Engineer: The target is a copper-binding protein from Pseudomonadota, possibly one domain of it: MNRWIAALTLATSAVLAAAPAQAQSTDAEVMKIDKPQQKITLKHGEIKNLDMPPMTMVFRVQDAGMLDAVKVGDKVKFDADKVGGQYTVTKLAPAR

The starting binder is an antibody Fv: VH: EVTLKESGPALVKPTQTLTLTCTFSGFSLSSSSLVYGWIRQPPGKALEWLANIYSNDKKYYNPSLKNRLTISKDTSKNQVVLTMTNMDPVDTATYYCARIDFGASDVWGQGTMVTVSS VL: DIQMTQSPSSLSASVGDRVTITCLASEDINDILAWYQQKPGKAPKLLIYAAEFLQSGVPSRFSGSGSGTDYTLTISSLQPEDFATYYCQQSFSPLLTFGGGTKVEIK

Structure prediction before any mutation:
């Protein structure tokens, strides 16, 4: 086993392990789902990338399929951004 | 149970600076991601928002009063403080502090009446 | 600055009447709209948050509806204790604004 190969694999592993787990993920409760309009109402914690405090507000979803995996009352983790000037959920998953 | 109580002078002379303190009970400012603010109401008039302070210490002020207002937190005393400079008789009002939880003021203080008179 | 236009400024109604109060925002506020009740000499009390959700402990005769710029508070069957002034408020902007209020009087 070569020490150079071990050092190279440690460097690449450290880079992959540095991916932030908490930076873009926000906790929320699903309050309402509007599948026809591709909207979801979330009671959400602070959204740091939008400088947004805890709120209950409506979001568009980036992919209509996101709404099929959740129901009203679910605890979720999500990411959001402004897409085309609209507050939009870009990732959505059950919090379990 | 969370309660808020405003304290400060009941009477202020024109040009003086008003300092109001909101004291929280049953809740810690140091462990909160919520928003806190001040609202006033002149006698017989509508509610008027004054200022908010966020958990990250970001502050926002009513633009019509922006040069007169300062809001701050003192987490060691569990207090939020409002300072308003250059008081005038038109500033006579009941002053409320409130906690903003998920975009709405869910807890209000009882209010304190401040009269500005020479 | 987001302006909130509340109407009517006052109304008279009888016990048992259905009452509606409207609030118009000068721009889309993404349903970040609260309704408050204030009785004389008292602090405001939160009724409705996020346009439609009833605050805990608030009677079910109160309901909120609307979206975008147009919002409504409804009292389905007015009770004597509902004599009060009602305010809407947006908090979509960090510069919060209230409506001008609606005084509800019992005939």
């Amino acid at each position: 086993m070569n020490r150079w190969i071990a050092a190279l694999t440690l460097a690449t592993s450290a880079v992959l392990a540095a991916a932030p787990a908490q930076a873009q993920s926000t906790d929320a409760e699903v309050m309402k789902i509007d599948k026809p309009q591709q909207k979801i109402t979330l009671k959400h914690g602070e959204i740091k990338n939008l400088d947004m405090p805890p709120m209950t507000m409506v979001f568009r979803v980036q992919d209509a399929g996101m709404l099929d995996a959740v129901k009203v009352g679910d605890k979720v983790k999500f990411d959001a951004d402004k897409v085309g000037g609209q507050y939009t959920v870009t990732k959505l998953a059950p919090a379990r | 149970e969370v309660t808020l109580k405003e304290s400060g002078p009941a009477l202020v002379k024109p040009t003086q600076t008003l300092t109001l303190t909101c004291t929280f009970s049953g809740f810690s400012l140091s462990s909160s991601s919520l928003v806190y603010g001040w609202i006033r109401q002149p006698p017989g008039k509508a509610l008027e928002w004054l200022a908010n302070i966020y958990s990250n210490d970001k502050k926002y002020y009513n633009p019509s009063l922006k040069n007169r207002l300062t809001i701050s937190k003192d987490t060691s005393k569990n207090q939020v403080v409002l300072t308003m400079t250059n008081m005038d008789p038109v500033d006579t009002a009941t002053y409320y502090c409130a906690r903003i939880d998920f975009g709405a003021s869910d807890v209000w203080g009882q209010g304190t009446m401040v009269t500005v008179s020479s | 600055d987001i302006q909130m236009t509340q109407s009517p400024s006052s109304l008279s109604a009888s016990v048992g009447d259905r009452v509606t109060i409207t609030c118009l925002a000068s721009e889309d506020i993404n349903d970040i709209l609260a309704w408050y009740q204030q009785k004389p000499g008292k602090a405001p009390k939160l009724l409705i948050y996020a346009a439609e959700f009833l605050q805990s402990g608030v009677p079910s005769r109160f309901s909120g509806s609307g979206s975008g710029t147009d919002y409504t508070l409804t009292i389905s069957s007015l009770q004597p204790e509902d004599f009060a002034t009602y305010y809407c408020q947006q908090s979509f902007s960090p510069l919060l604004t209230f409506g001008g209020g609606t005084k509800v009087e019992i005939k």

What is the site like?

Analyst: It centres on target residues 51 to 58, a loop and strand rich in methionine and proline, bordered by M31, K32, K43, H44 and Y87. Binder residues carry HC or LC for heavy or light chain, numbered sequentially along each; unprefixed residues are the target's. All structures and outcomes here are computed predictions, and real binding may differ.

Engineer: With the starting design as the baseline, what does HC S33→D in CDR-H1 do?

Analyst: It ranks far worse. The serine only grazes P54, and with aspartate the antibody cannot be placed reliably. A charge may be costly beside that nonpolar ring.

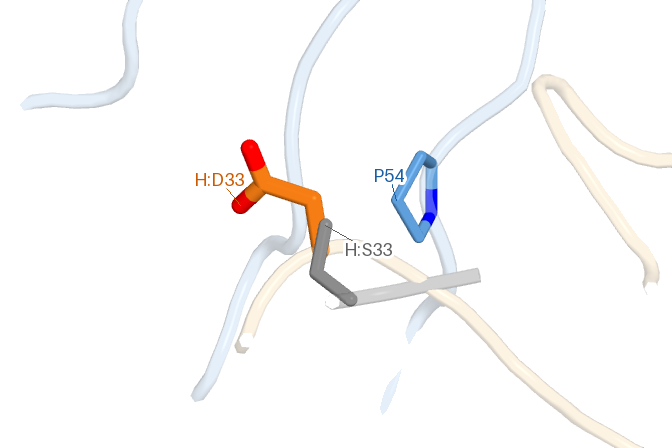
HC S33→D beside P54, with the old side chain gray, the new one orange and target residues blue. Here and below, any dashes link polar atoms that lie close in one sampled model; the text goes by what most predictions agree on, which may be fewer bonds.

Engineer: And LC A50→H in CDR-L2?

Analyst: That scores far below the baseline. Alanine sits against T56, whereas histidine yields no dependable complex, plausibly because the ring needs more room than a methyl group.

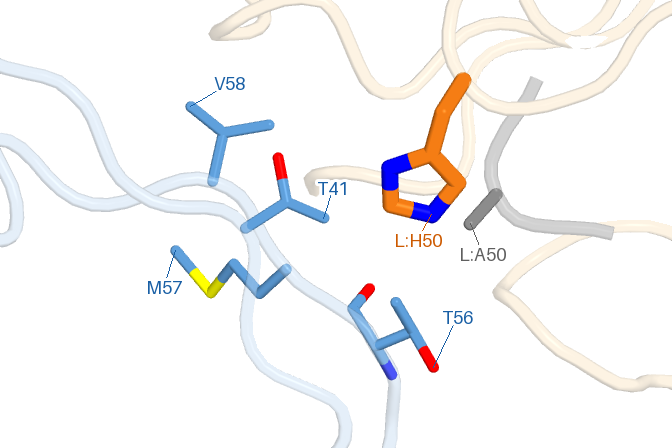
LC A50→H with target T41, T56, M57 and V58.

Engineer: What about HC N56→S in CDR-H2, HC F102→D in CDR-H3 and LC F53→I in CDR-L2 together?

Analyst: The candidate ranks far worse, and its placement is uncertain. Beforehand, HC N56 skims E46 and D51, HC F102 nestles among K43, H44, P54 and M55, and LC F53 covers M31 and T41. Putting a charge in place of the well-surrounded HC ring is the likeliest cause, but the substitutions are not separated.

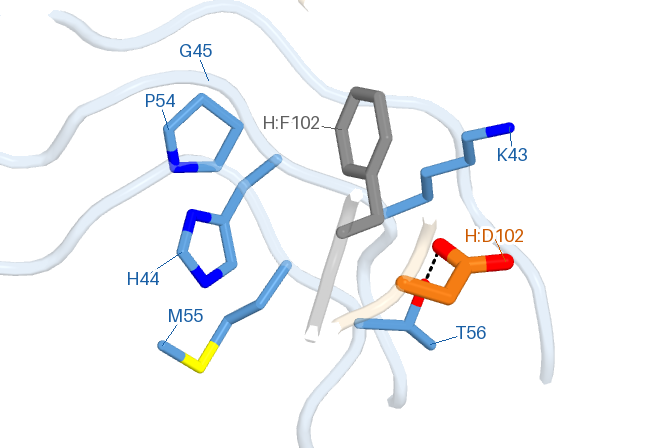
HC F102→D among target K43, H44, P54, M55 and T56.

Engineer: How does LC S91→G in CDR-L3 fare?

Analyst: It ranks worse. Serine brushes M55, and the glycine version has no convincing docked arrangement. So light a contact explains little, though glycine might loosen the loop.

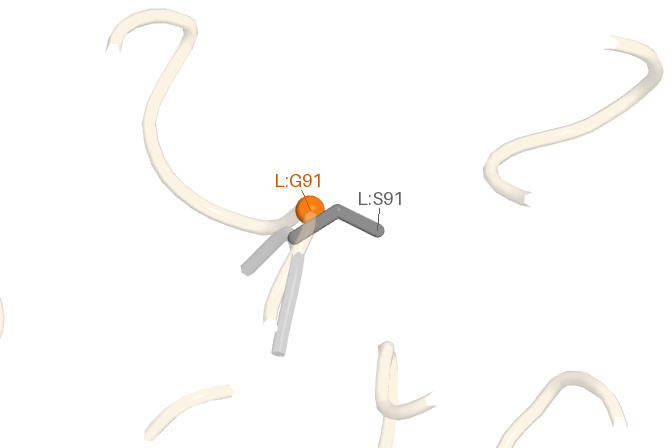
LC S91→G, with no target residue near enough to draw.

Engineer: What happens with HC Y54→F in CDR-H2?

Analyst: It scores about level, so the starting design remains the baseline. Either ring lies against P53, suggesting that the hydroxyl adds little.

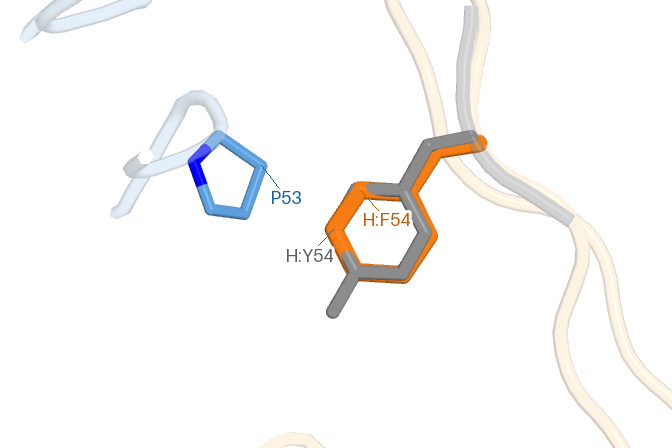
HC Y54→F beside target P53.

Engineer: Suppose HC N56→R is paired with LC N30→M in CDR-L1.

Analyst: The pair ranks better and becomes the baseline. LC N30 contacts M57 and V58 and hydrogen bonds to the V58 backbone. Methionine lies against M57 and Y87, with a backbone-to-backbone hydrogen bond to V58. HC R56 gives up the asparagine's faint contacts with E46 and D51 without finding a stable partner. A flexible, nonpolar methionine seems suited to the M57 and Y87 patch, although neither substitution is isolated.

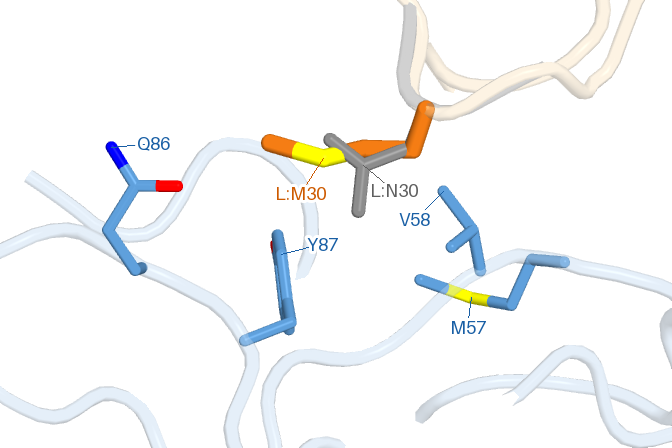
LC N30→M with target M57, V58, Q86 and Y87, the old binder overlaid on the new pose.

Engineer: And HC I100→G in CDR-H3 with LC M30→I?

Analyst: This scores below the baseline. LC I30 retains Y87 but loses M57 and the V58 hydrogen bond, and LC F92 loses its own contact with Y87. Branching near the backbone may fit poorly here. HC position 100 has no persistent target contact either way, but glycine could affect that loop's shape.

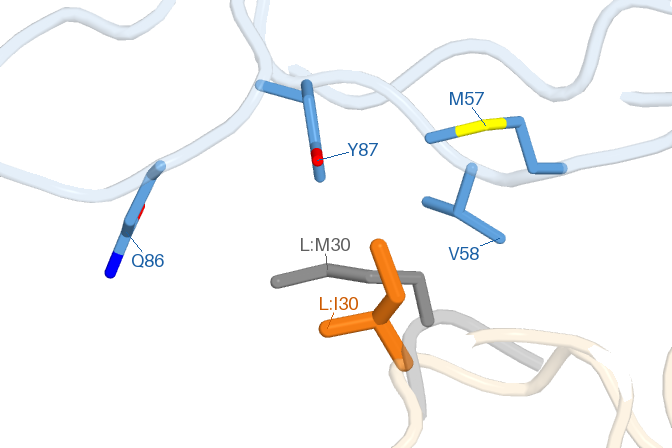
LC M30→I with target M57, V58, Q86 and Y87.

Engineer: What of LC F53→L combined with LC F92→V in CDR-L3?

Analyst: It ranks far worse. In the baseline, LC F53 meets M31 and T41 while LC F92 meets Y87; afterwards the prediction settles on no reliable arrangement. Smaller aliphatic groups may not replace those broad rings, though either loss could dominate.

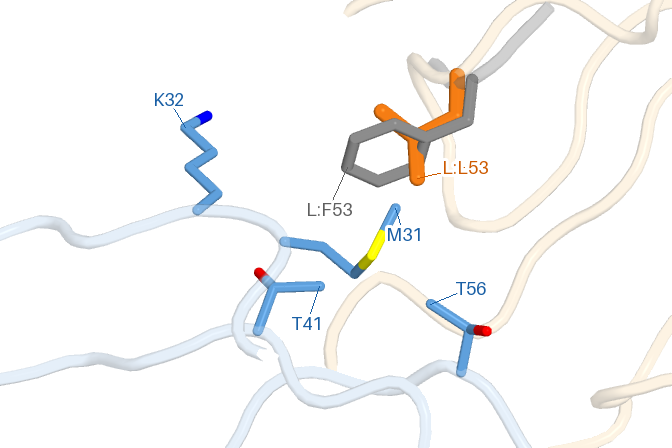
LC F53→L with target M31, K32, T41 and T56.

Engineer: How about HC F102→V with LC F92→P?

Analyst: That candidate ranks worse. HC V102 keeps K43 and M55 but loses H44, P54 and the phenylalanine's backbone hydrogen bond to T56. LC P92 lets go of Y87. HC V35 picks up a contact with P53, apparently too little to offset thinner packing in both chains.

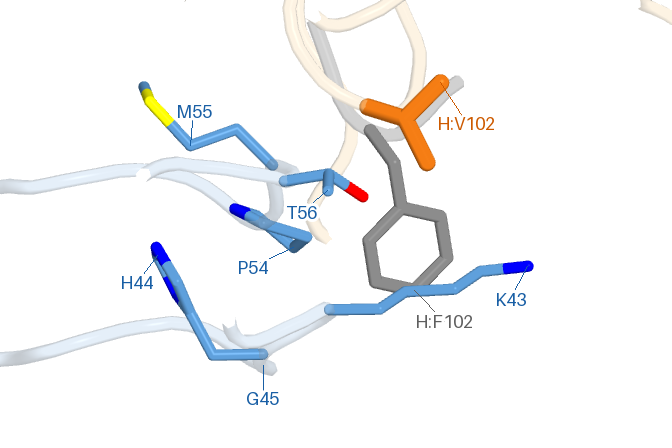
HC F102→V among target K43, H44, P54, M55 and T56.

Engineer: What does LC I32→V in CDR-L1 do?

Analyst: It scores far above the baseline and is carried forward. Valine contacts M55 and M57 just as isoleucine does. Elsewhere, LC F92 gains M52 and M57, while framework residue LC Y49 loses T56. Trimming one carbon may let the light chain settle more snugly around the target's methionines.

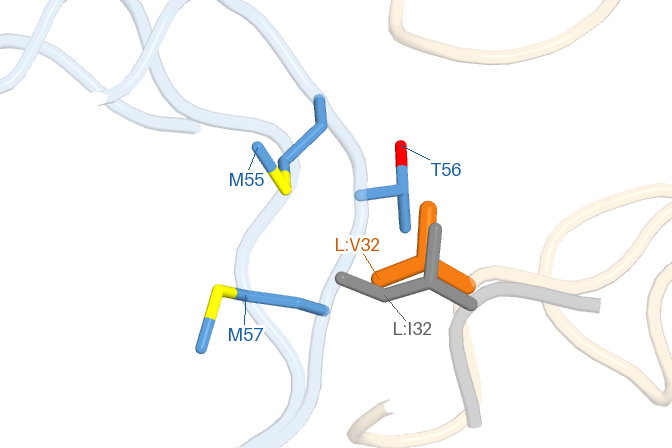
LC I32→V with target M55, T56 and M57.

Engineer: And LC E52→Y in CDR-L2?

Analyst: The ranking is about unchanged, and glutamate stays. It rests against K32 and forms a salt bridge with it, while tyrosine hardly reaches that lysine. The bridge seems to contribute little overall, perhaps because water competes for both charges.

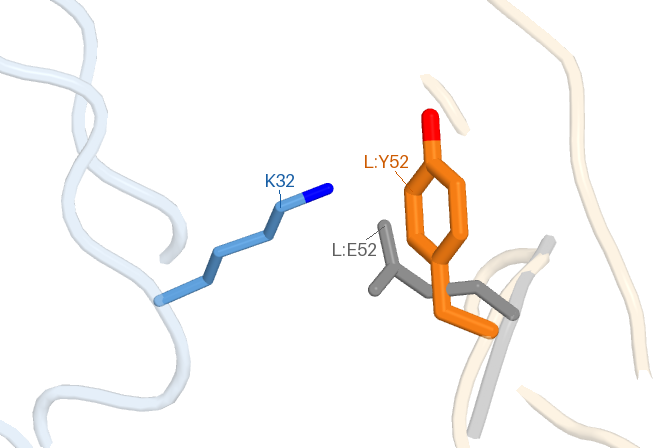
LC E52→Y beside target K32.

Engineer: Take HC S32→K and HC V35→G in CDR-H1, plus LC L95→P in CDR-L3.

Analyst: Together they rank better, and all three enter the baseline. None of the replaced residues holds a steady target contact at this stage, and among the new ones only HC K32 even brushes P54. However, HC Y60 gains a hydrogen bond to D51 and contact with P53. That suggests an indirect adjustment of the loops, which cannot be assigned to any one substitution.

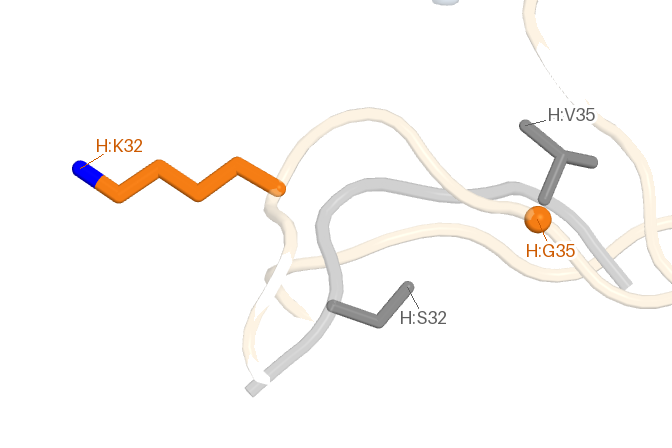
HC S32→K and HC V35→G, the old binder overlaid on the new pose, with no target residue near enough to draw.

Engineer: What follows from HC F102→V, LC M30→A and LC V32→W?

Analyst: The candidate scores far below the baseline and docks differently. HC V102 keeps the T56 backbone bond but lies against T56 and M57, away from the phenylalanine's partners. LC A30 trades M57, V58 and Y87 for Q86. LC W32 loses M55, contacts M52, M57 and Y87, and hydrogen bonds to the V58 backbone. Tryptophan's bulk may force the shift, or the two shortened side chains may permit it.

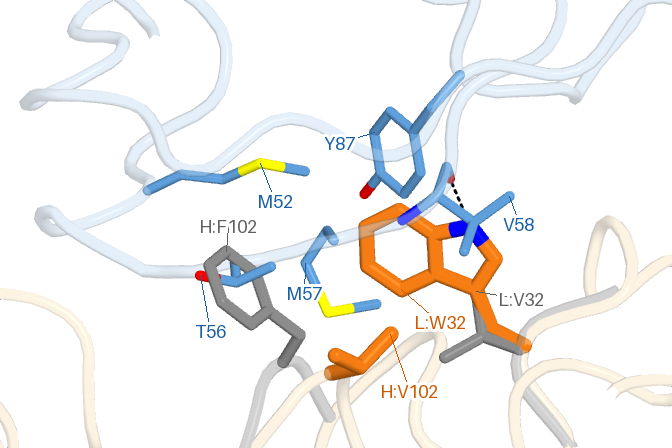
HC F102→V and LC V32→W with target M52, T56, M57, V58 and Y87, the old binder overlaid on the new pose.

Engineer: And HC F102→L alone?

Analyst: It ranks worse. Leucine preserves K43, P54, M55 and the T56 backbone bond, but misses H44. Being hydrophobic appears insufficient here; the ring's reach and flat face probably matter.

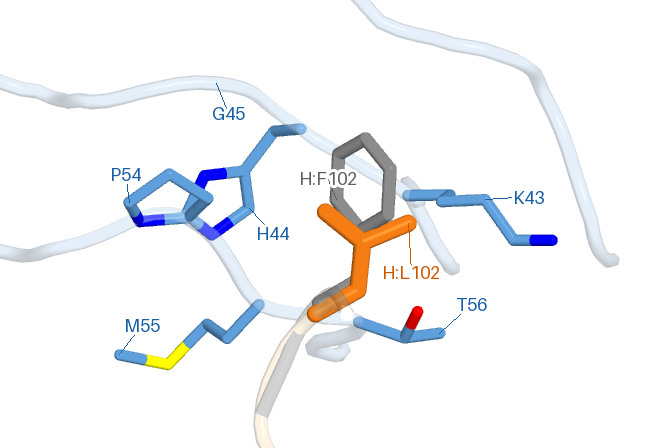
HC F102→L among target K43, H44, P54, M55 and T56.

Engineer: How does LC D31→E in CDR-L1 compare?

Analyst: It roughly ties with the baseline, which keeps aspartate. Both residues lean on V58, and the extra length brings no new partner.

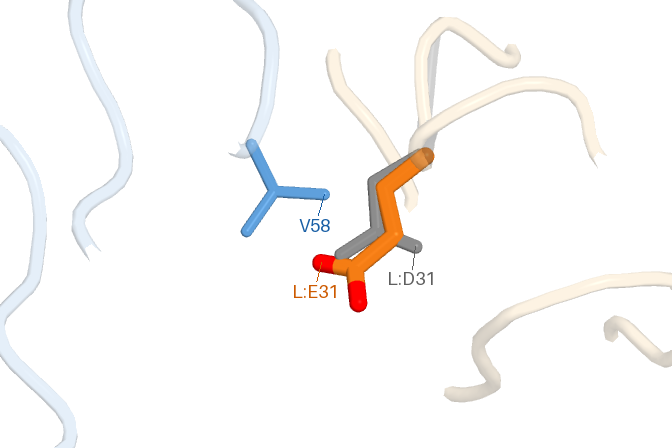
LC D31→E beside target V58.

Engineer: What about HC G103→V in CDR-H3 with LC M30→F?

Analyst: That ranks far worse, with the antibody in a different pose. HC G103 has a backbone hydrogen bond to P54, which valine exchanges for contact with M57. LC F30 leaves M57, V58 and Y87 for M31 and a backbone hydrogen bond to T41. Either bulkier residue could be disturbing the fit.

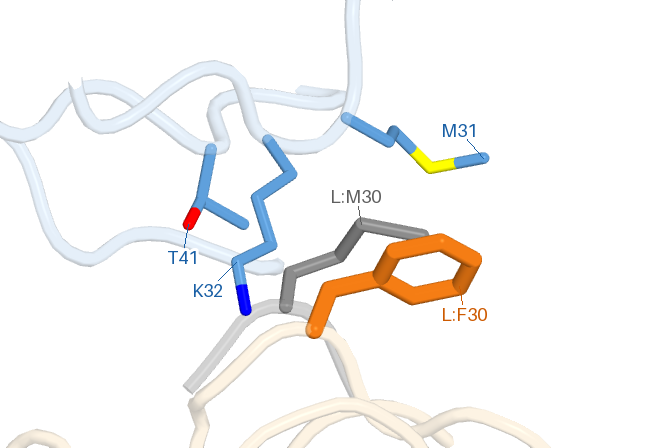
LC M30→F with target M31, K32 and T41, the old binder overlaid on the new pose.

Engineer: And HC F102→V, HC G103→L and LC S91→Y together?

Analyst: They score far below the baseline. HC V102 loses H44 while keeping K43, P54, M55 and the T56 bond. HC L103 loses the P54 bond and has no lasting target contact. LC Y91 only skims M55 and T56, much as serine skims M55. Glycine may allow a backbone shape that larger residues resist, though the combination leaves that unproven.

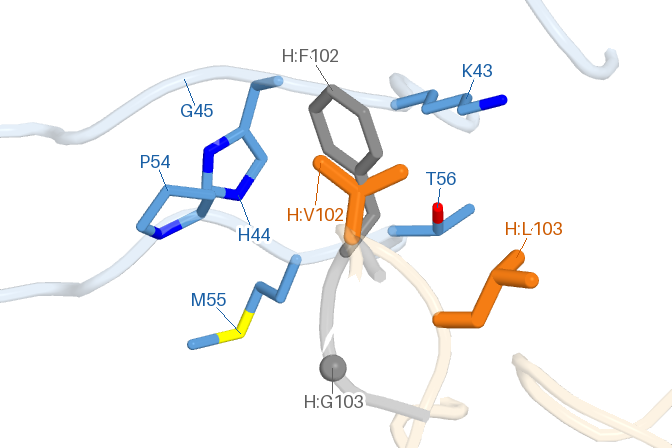
HC F102→V and HC G103→L among target K43, H44, P54, M55 and T56.

Engineer: Which candidate ranks best overall?

Analyst: The one carrying HC S32→K, HC V35→G, HC N56→R, LC N30→M, LC I32→V and LC L95→P: VH: EVTLKESGPALVKPTQTLTLTCTFSGFSLSSKSLGYGWIRQPPGKALEWLANIYSRDKKYYNPSLKNRLTISKDTSKNQVVLTMTNMDPVDTATYYCARIDFGASDVWGQGTMVTVSS VL: DIQMTQSPSSLSASVGDRVTITCLASEDIMDVLAWYQQKPGKAPKLLIYAAEFLQSGVPSRFSGSGSGTDYTLTISSLQPEDFATYYCQQSFSPPLTFGGGTKVEIK

It ranks far better than the start, with a confidently predicted interface. In this complex HC R56 forms a salt bridge with E46, although it also sits near the like charge of K48.

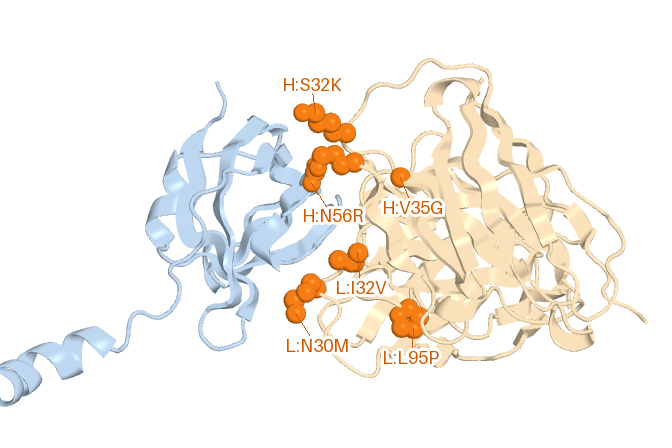
The whole final complex, with the target pale blue, the binder pale orange and side chains that differ from the start as orange spheres.

Engineer: So what does this target want from a binder?

Analyst: The predictions favor close nonpolar packing around M52, M55, M57 and Y87, secured by backbone hydrogen bonds to P54, T56 and V58. On the heavy chain, that means phenylalanine at HC 102, reaching H44, and probably glycine at HC 103. Either tyrosine or phenylalanine serves at HC 54 against P53, while HC K58 and HC Y60 supply polar partners for D51.

On the light chain, the clearest preference is for valine over isoleucine at LC 32, alongside a small alanine at LC 50. Flexible methionine at LC 30 and aromatic rings at LC 53 and LC 92 also look favorable, though that evidence comes from combined substitutions. LC 31 and LC 52 tolerate the alternatives considered.

The predictions argue against aspartate at HC 33, histidine at LC 50, glycine at LC 91 and smaller side chains at HC 102. Less certainly, they discourage bulk at HC 103 or LC 32, where a close fit appears to count for more than added surface.